# Fitting a minibinder to a redox-active protein from Marinilabilia

How do you grip a surface where oily side chains sit among charges and exposed backbone? Nonpolar groups benefit from being covered, but polar groups give up water when buried and need new partners in return. This site on a redox-active protein from Marinilabilia poses both problems, with leucines, aromatic rings and acidic residues spread over helices and loops.

Target sequence: MVPNVPVKKEFENASGYYHHPDYRYNCAQAMVCHFGGSEADISEMKPMGSGRAPKGYCGALHGALVLLDKHPLSQNACIKAFSEETGSPFCRQIRKQGTISCRRCIEIADKTLSSFLQQNL

Starting design, an 85-residue minibinder: NNSSSSSFLSESDRKLVAALVIAASKKGGRKEFEELLKEVRERMKNGKRGLYAANRILSYVPVESEPLKELMNSLKKELKERLKQ

All structures and binding effects here are computed, so however plausible they look, none has been measured. Each step edits the working design, meaning the best one so far, and is judged against it. Edited residues always belong to the binder.

## Helices 3 and 4 and the N-terminal loop

Step 1. What does Y52→I do in helix 3?

Prediction: The edit is severely damaging. Y52 rests against the target's H34, F35 and L117, and with isoleucine there the binder cannot be placed reliably. Isoleucine is hydrophobic, but its short, branched shape probably cannot replace a broad ring beside two aromatic neighbors.

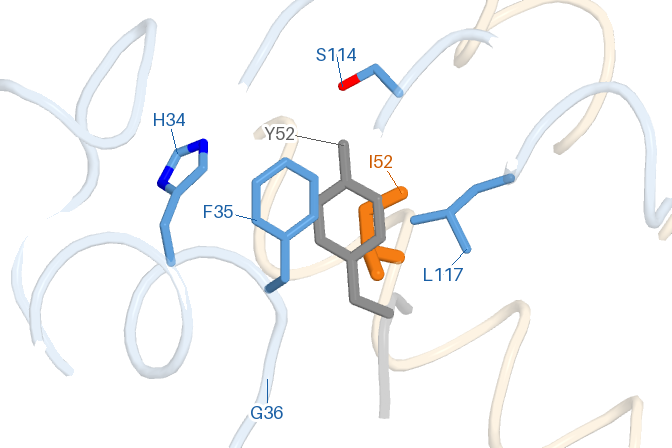
Y52→I, with the old side chain in gray, the new one in orange, and target residues including H34, F35 and L117 in blue. Throughout, dashed lines are the polar contacts of just the one model drawn; a bond that most other predictions lack is treated as absent in the text.

Step 2. How do K76→Q and L79→Y fare in helix 4?

Prediction: Together they are damaging. K76 lies against the target's L121, which L79 just grazes, and the variant's position is uncertain. Glutamine offers less hydrocarbon than lysine, while tyrosine needs more room than leucine, so either could spoil the fit.

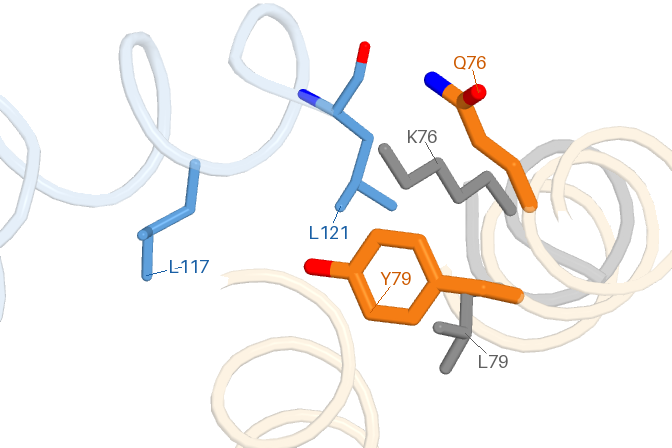
K76→Q and L79→Y beside the target's L117 and L121.

Step 3. What about F8→Y in the N-terminal loop, with K80→F in helix 4?

Prediction: This pair is highly damaging. F8 normally contacts the target's D41 and V66, and K80 leans on its L121. One edit adds a polar hydroxyl and the other replaces a flexible chain with a ring, but no dependable complex emerges to show what either does.

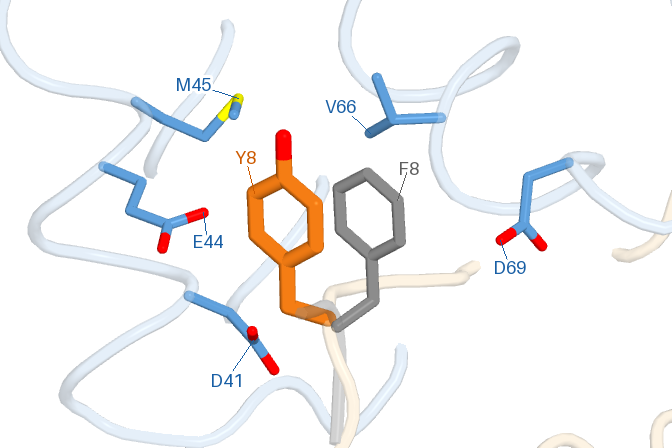
F8→Y near the target's D41, M45 and V66, with the variant laid onto the earlier pose.

Step 4. Does S6→F in the same loop make a difference?

Prediction: It is tolerated, with essentially no change. Neither serine nor phenylalanine keeps steady contact with the target, so the added ring apparently has nothing to cover. The working design keeps S6.

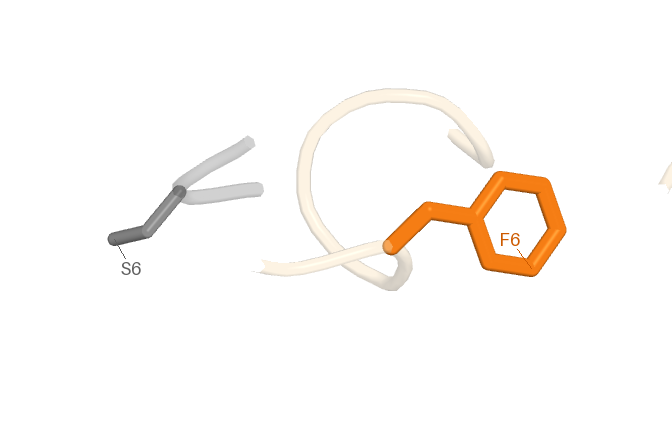
S6→F, with the old binder laid onto the new pose and no target residue close enough to draw.

Step 5. What happens when F8→M accompanies R49→F in helix 3?

Prediction: The combination is severely damaging. R49 lies along the target's K8, C33 and H34 and hydrogen-bonds to the backbone of its C33 and G37. A phenylalanine side chain cannot make those bonds, while methionine at position 8 removes the ring beside the target's D41 and V66. Either loss could explain why no convincing binding mode remains.

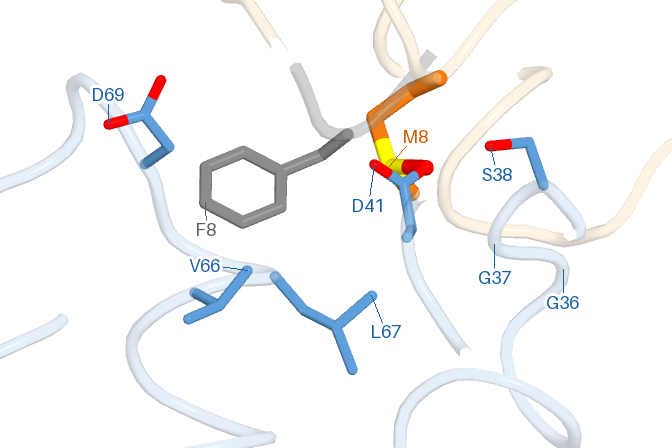
F8→M with target residues including D41, V66 and L67.

Step 6. What is the effect of R56→V, also in helix 3?

Prediction: On its own, it is strongly damaging. R56 forms a salt bridge with the target's D69, rests on its L67 and hydrogen-bonds to the backbone of its V66 and L67. Valine lacks the charge, reach and side-chain donors for this job, which likely explains why the variant finds no clear position.

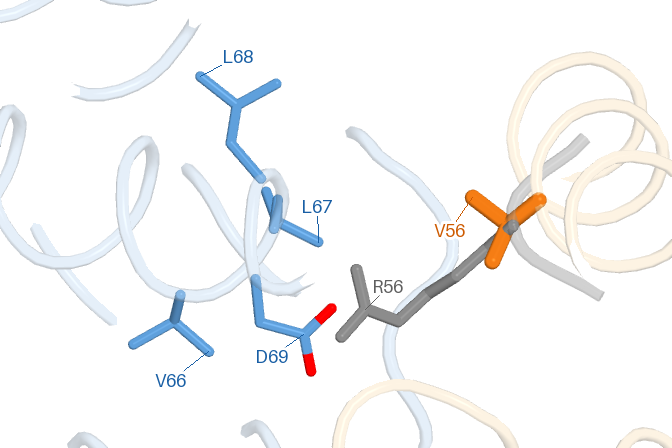
R56→V beside the target's V66, L67, L68 and D69.

Step 7. How does helix 4 respond to P67→S and K84→N?

Prediction: The pair is advantageous. K84 only brushes the target's Q118, whereas N84 hydrogen-bonds to it, a natural pairing for two amides. Position 67 has no steady contact before or after, though replacing proline may relax the helix. Elsewhere, the backbones of binder L9 and R49 gain bonds to target D41 and E10, respectively. Neither edit is tested alone, and both enter the working design.

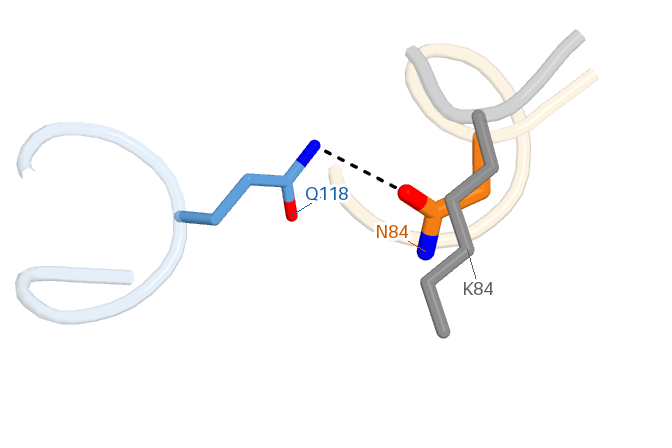
K84→N beside the target's Q118.

## Helix 3 and the loops

Step 8. What follows from S7→D with R49→A?

Prediction: These edits are very damaging, and no trustworthy complex results. Alanine removes the arginine group that bonds to the target backbone at C33 and G37. Meanwhile, S7 skims the target's D41 and E44, where an aspartate could be repelled. Both effects may contribute.

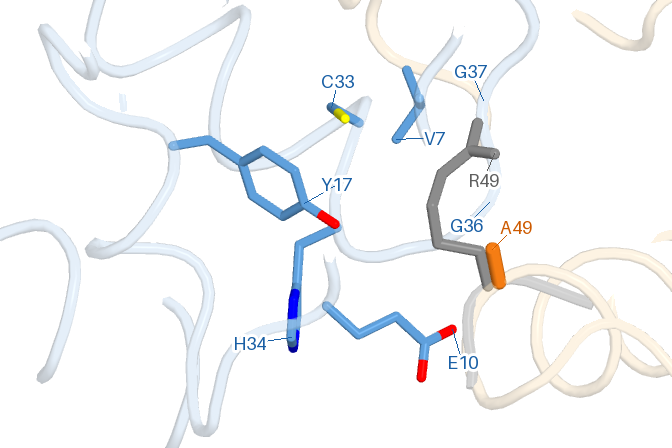
R49→A near the target's C33, G36 and G37, with the variant laid onto the earlier pose.

Step 9. What if R49→L and R56→L are made together?

Prediction: The double swap is severely damaging. Leucine keeps some of arginine's hydrocarbon, but its side chain cannot bond to the target backbone at C33, G37 or L67, or pair with the target's D69. The binder's placement becomes uncertain, suggesting that nonpolar contact alone is insufficient at one or both positions.

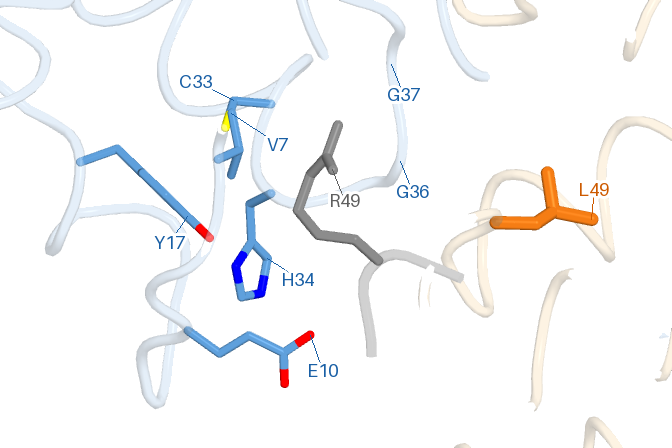
R49→L near the target's V7, C33 and G37, with the variant laid onto the earlier pose.

Step 10. How do G47→N, just before helix 3, and Y60→H, within it, turn out?

Prediction: They are strongly damaging. Y60 hydrogen-bonds to the target's D69 and lies against its K70, while G47 grazes its E10. Histidine may fall short of tyrosine's reach, or the loop may need glycine's flexibility. The modelled complex is too uncertain to tell.

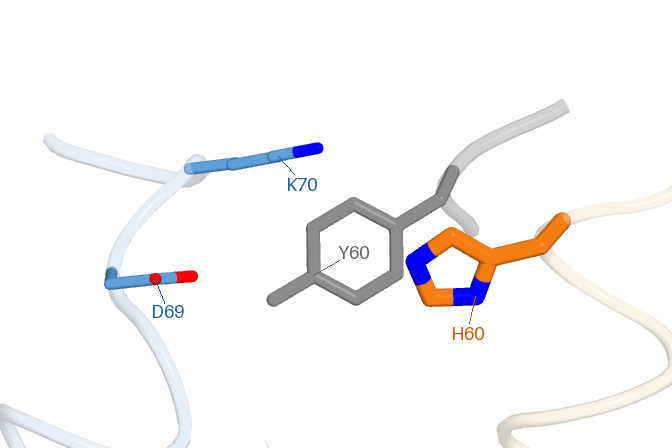
Y60→H beside the target's D69 and K70.

Step 11. What comes of adding two positive charges to the loops, S5→R and G47→K?

Prediction: The net effect is damaging. S5 has only glancing contact with target D69, whereas R5 forms salt bridges with target D41 and E44, and K47 settles against target E10. However, binder L9 loses its backbone bond to D41 and binder R49 changes neighbors. Exposed salt bridges compete with water and may not repay that rearrangement.

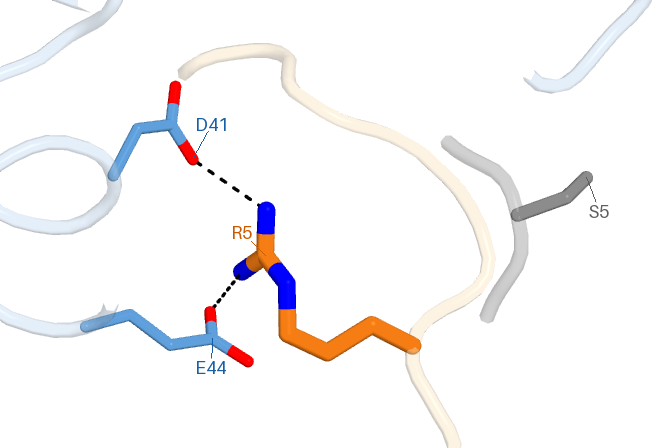
S5→R near the target's D41 and E44, with the old binder laid onto the new pose.

Step 12. Where do L9→V in the N-terminal loop and N84→H in helix 4 lead?

Prediction: This variant is damaging. H84 preserves the hydrogen bond to target Q118 and adds packing, but V9 lacks L9's backbone bond to target D41. Binder F8 also slips off target D41 and M45. The loop looks the likelier culprit, although the edits are not separated.

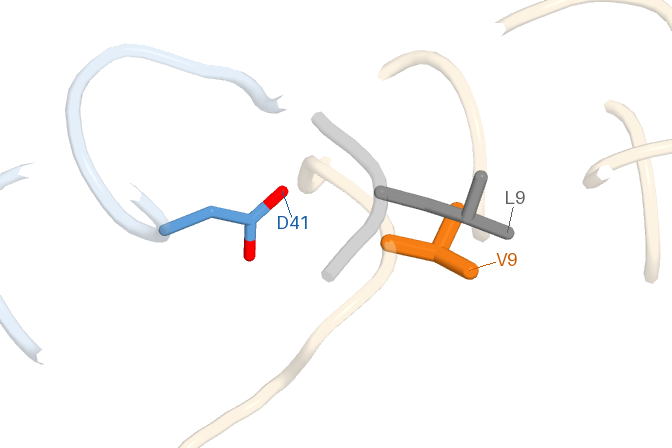
L9→V beside the target's D41.

## Around the target's F35 and C-terminal end

Step 13. What does N55→A do in helix 3?

Prediction: The edit is advantageous. Both residues touch the target's L121, but alanine presents a methyl group in place of a polar amide and generally favors helices. Either property could help. Binder K48 and R49 also gain contact with target H34, although R49 loses its backbone bond to target E10. A55 joins the working design.

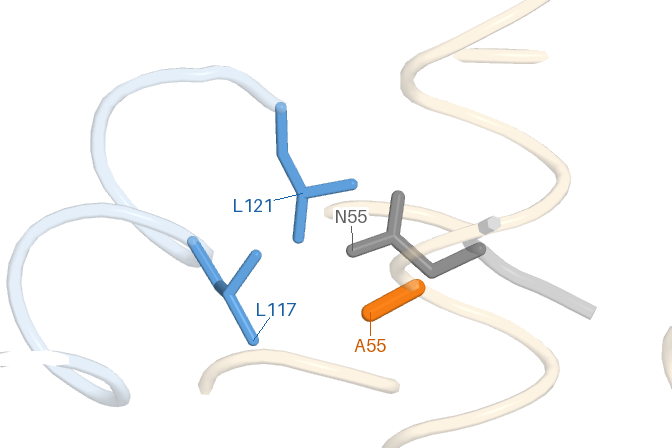
N55→A beside the target's L117 and L121.

Step 14. How does the design take N2→Q with Y52→S?

Prediction: The result is highly damaging. Y52 now covers the target's H34, F35, S114 and L117 and hydrogen-bonds to S114, while serine retains only the F35 contact. Position 2 has no lasting target contact in either form, so the missing ring is the more plausible cause.

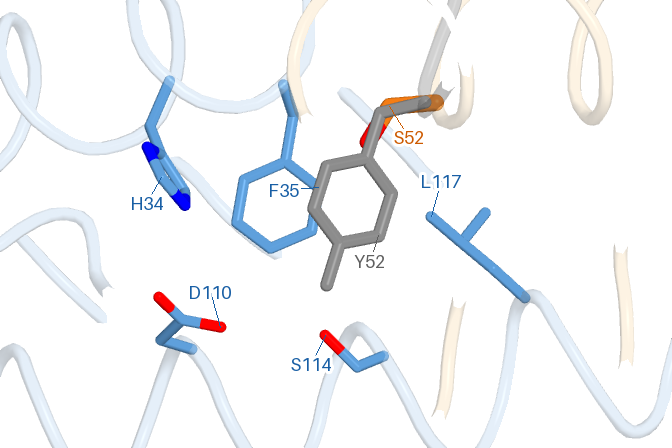
Y52→S with target residues including H34, F35 and S114.

Step 15. What about two more hydrophobic residues, S10→L and K76→I?

Prediction: They are damaging as a pair. Like the serine it replaces, L10 only skims target D41, and I76 still meets target L121. Binder F8 loses target V32, and Y52 loses packing against target S114 and L117. New hydrogen bonds from binder R56 and S59 apparently do not compensate.

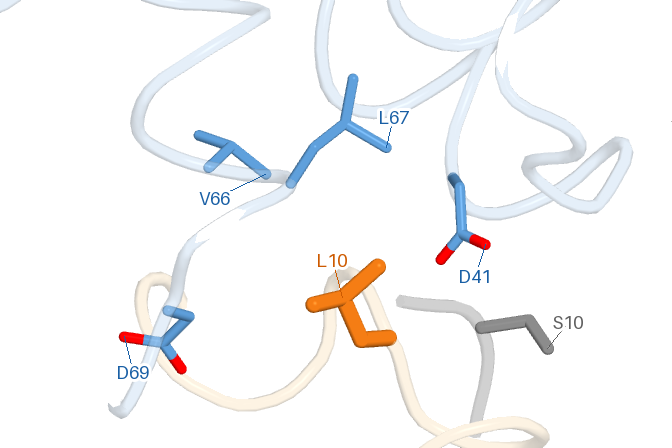
S10→L near the target's D41, V66, L67 and D69, with the old binder laid onto the new pose.

Step 16. What does Y52→A do by itself?

Prediction: It is severely damaging. Alanine keeps contact with the target's F35 but gives up its H34, S114 and L117, including the S114 hydrogen bond. Taken with the isoleucine and serine variants, this suggests that the position needs tyrosine's reach and flat surface, and perhaps its hydroxyl.

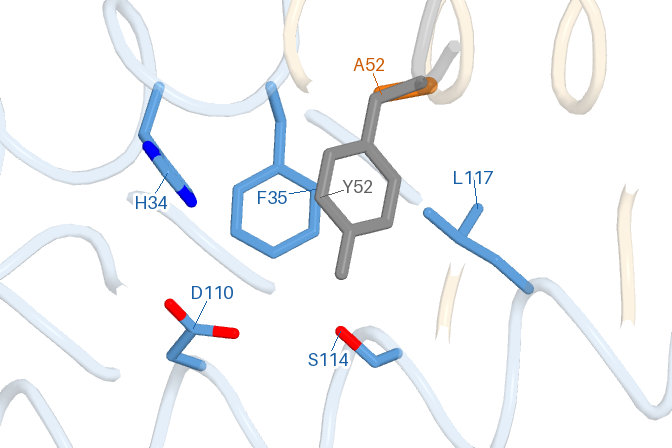
Y52→A with target residues including F35, S114 and L117.

## The rim of the interface

Step 17. What happens with S7→A in the loop and A53→L in helix 3?

Prediction: Together they are advantageous. A7 lightly touches the target's V66 and D69, where serine has no steady contact, and L53 grazes its F35 and G36 just as alanine does. Binder Y60 and K76 gain bonds to the target backbone at D69 and N120, respectively, while Y52 loses target L117. The edited residues' own contacts do not explain the gain. Both edits are carried forward.

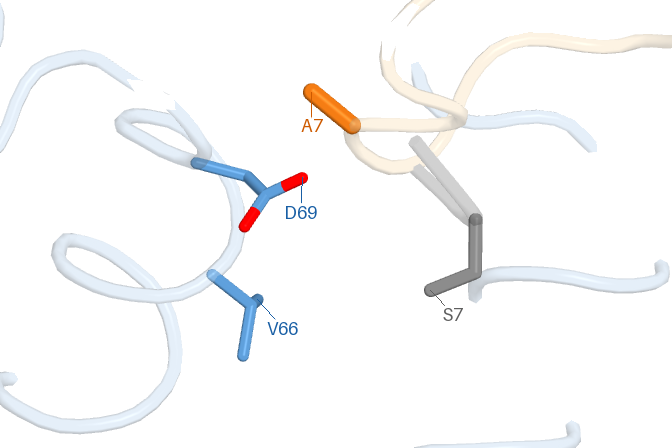
S7→A near the target's V66 and D69, with the old binder laid onto the new pose.

Step 18. How does K80→Y fare in helix 4?

Prediction: The swap is tolerated, with no clear gain. Tyrosine keeps lysine's contact with target L121 and also reaches target Q118, while binder K48 loses target H34. There seems to be room for a ring but little reward, and K80 stays.

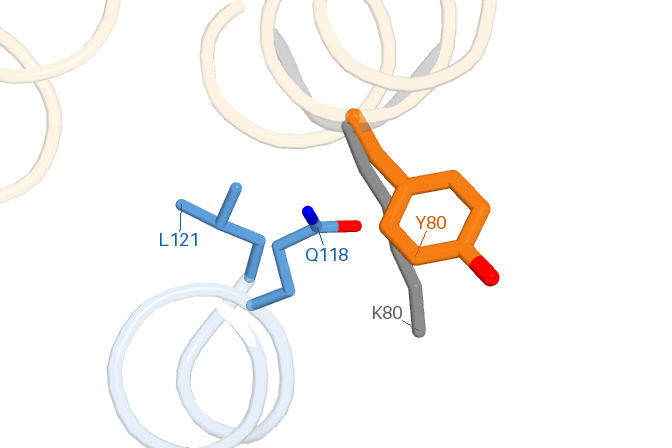
K80→Y beside the target's Q118 and L121.

Step 19. What is the effect of S5→N in the N-terminal loop?

Prediction: This edit is about neutral. Serine brushes the target's D69 and K70, and asparagine its D41, E44 and D69. Neither small polar residue engages firmly, and the working design keeps S5.

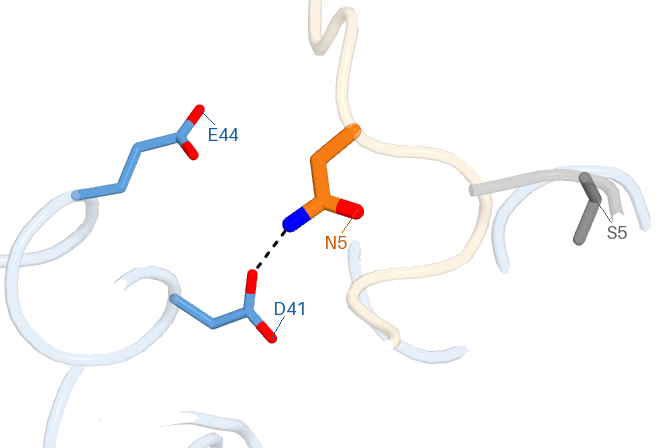
S5→N near the target's D41 and E44, with the old binder laid onto the new pose.

## What this target wants from a binder

The best design comes from step 17 and carries S7→A, A53→L, N55→A, P67→S and K84→N. It is predicted to be far better than the start, with a confidently modelled interface.

Final sequence: NNSSSSAFLSESDRKLVAALVIAASKKGGRKEFEELLKEVRERMKNGKRGLYLAARILSYVPVESESLKELMNSLKKELKERLNQ

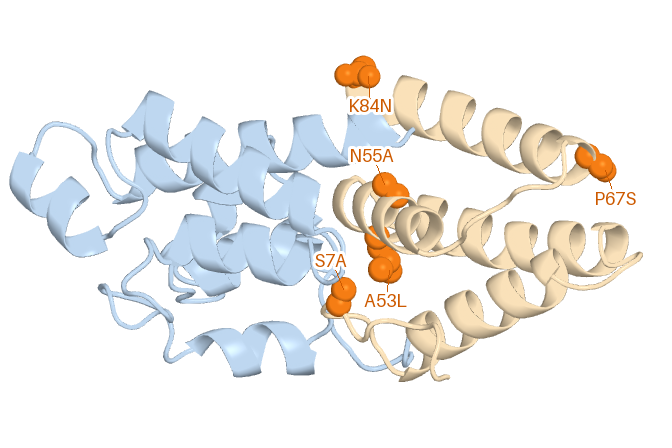
The final complex, with the target in pale blue, the binder in pale orange and side chains that differ from the start as orange spheres.

The predictions favor an interface built on helix 3. Binder position 52 wants tyrosine against the target's H34, F35 and S114. Position 56 wants arginine, which combines packing with hydrogen bonds to the target backbone, although its partners shift and its D69 salt bridge is absent from the final model. At position 55, small, nonpolar alanine is preferred to asparagine beside the target's L121.

With less certainty, because the evidence comes from paired edits, they favor R49 bonding to the target backbone at C33 and G37, Y60 beside target D69 and K70, and F8 against target V32, M45 and V66. Helix 4 supplies hydrocarbon around target L121, with either lysine or tyrosine accepted at position 80, and N84 offers an amide to target Q118.

The models argue against shrinking Y52 or trading the two interface arginines for nonpolar residues. They also give no reason to chase contacts for their own sake, since variants with extra salt bridges or extra packing at the rim can be predicted to bind no better, or worse.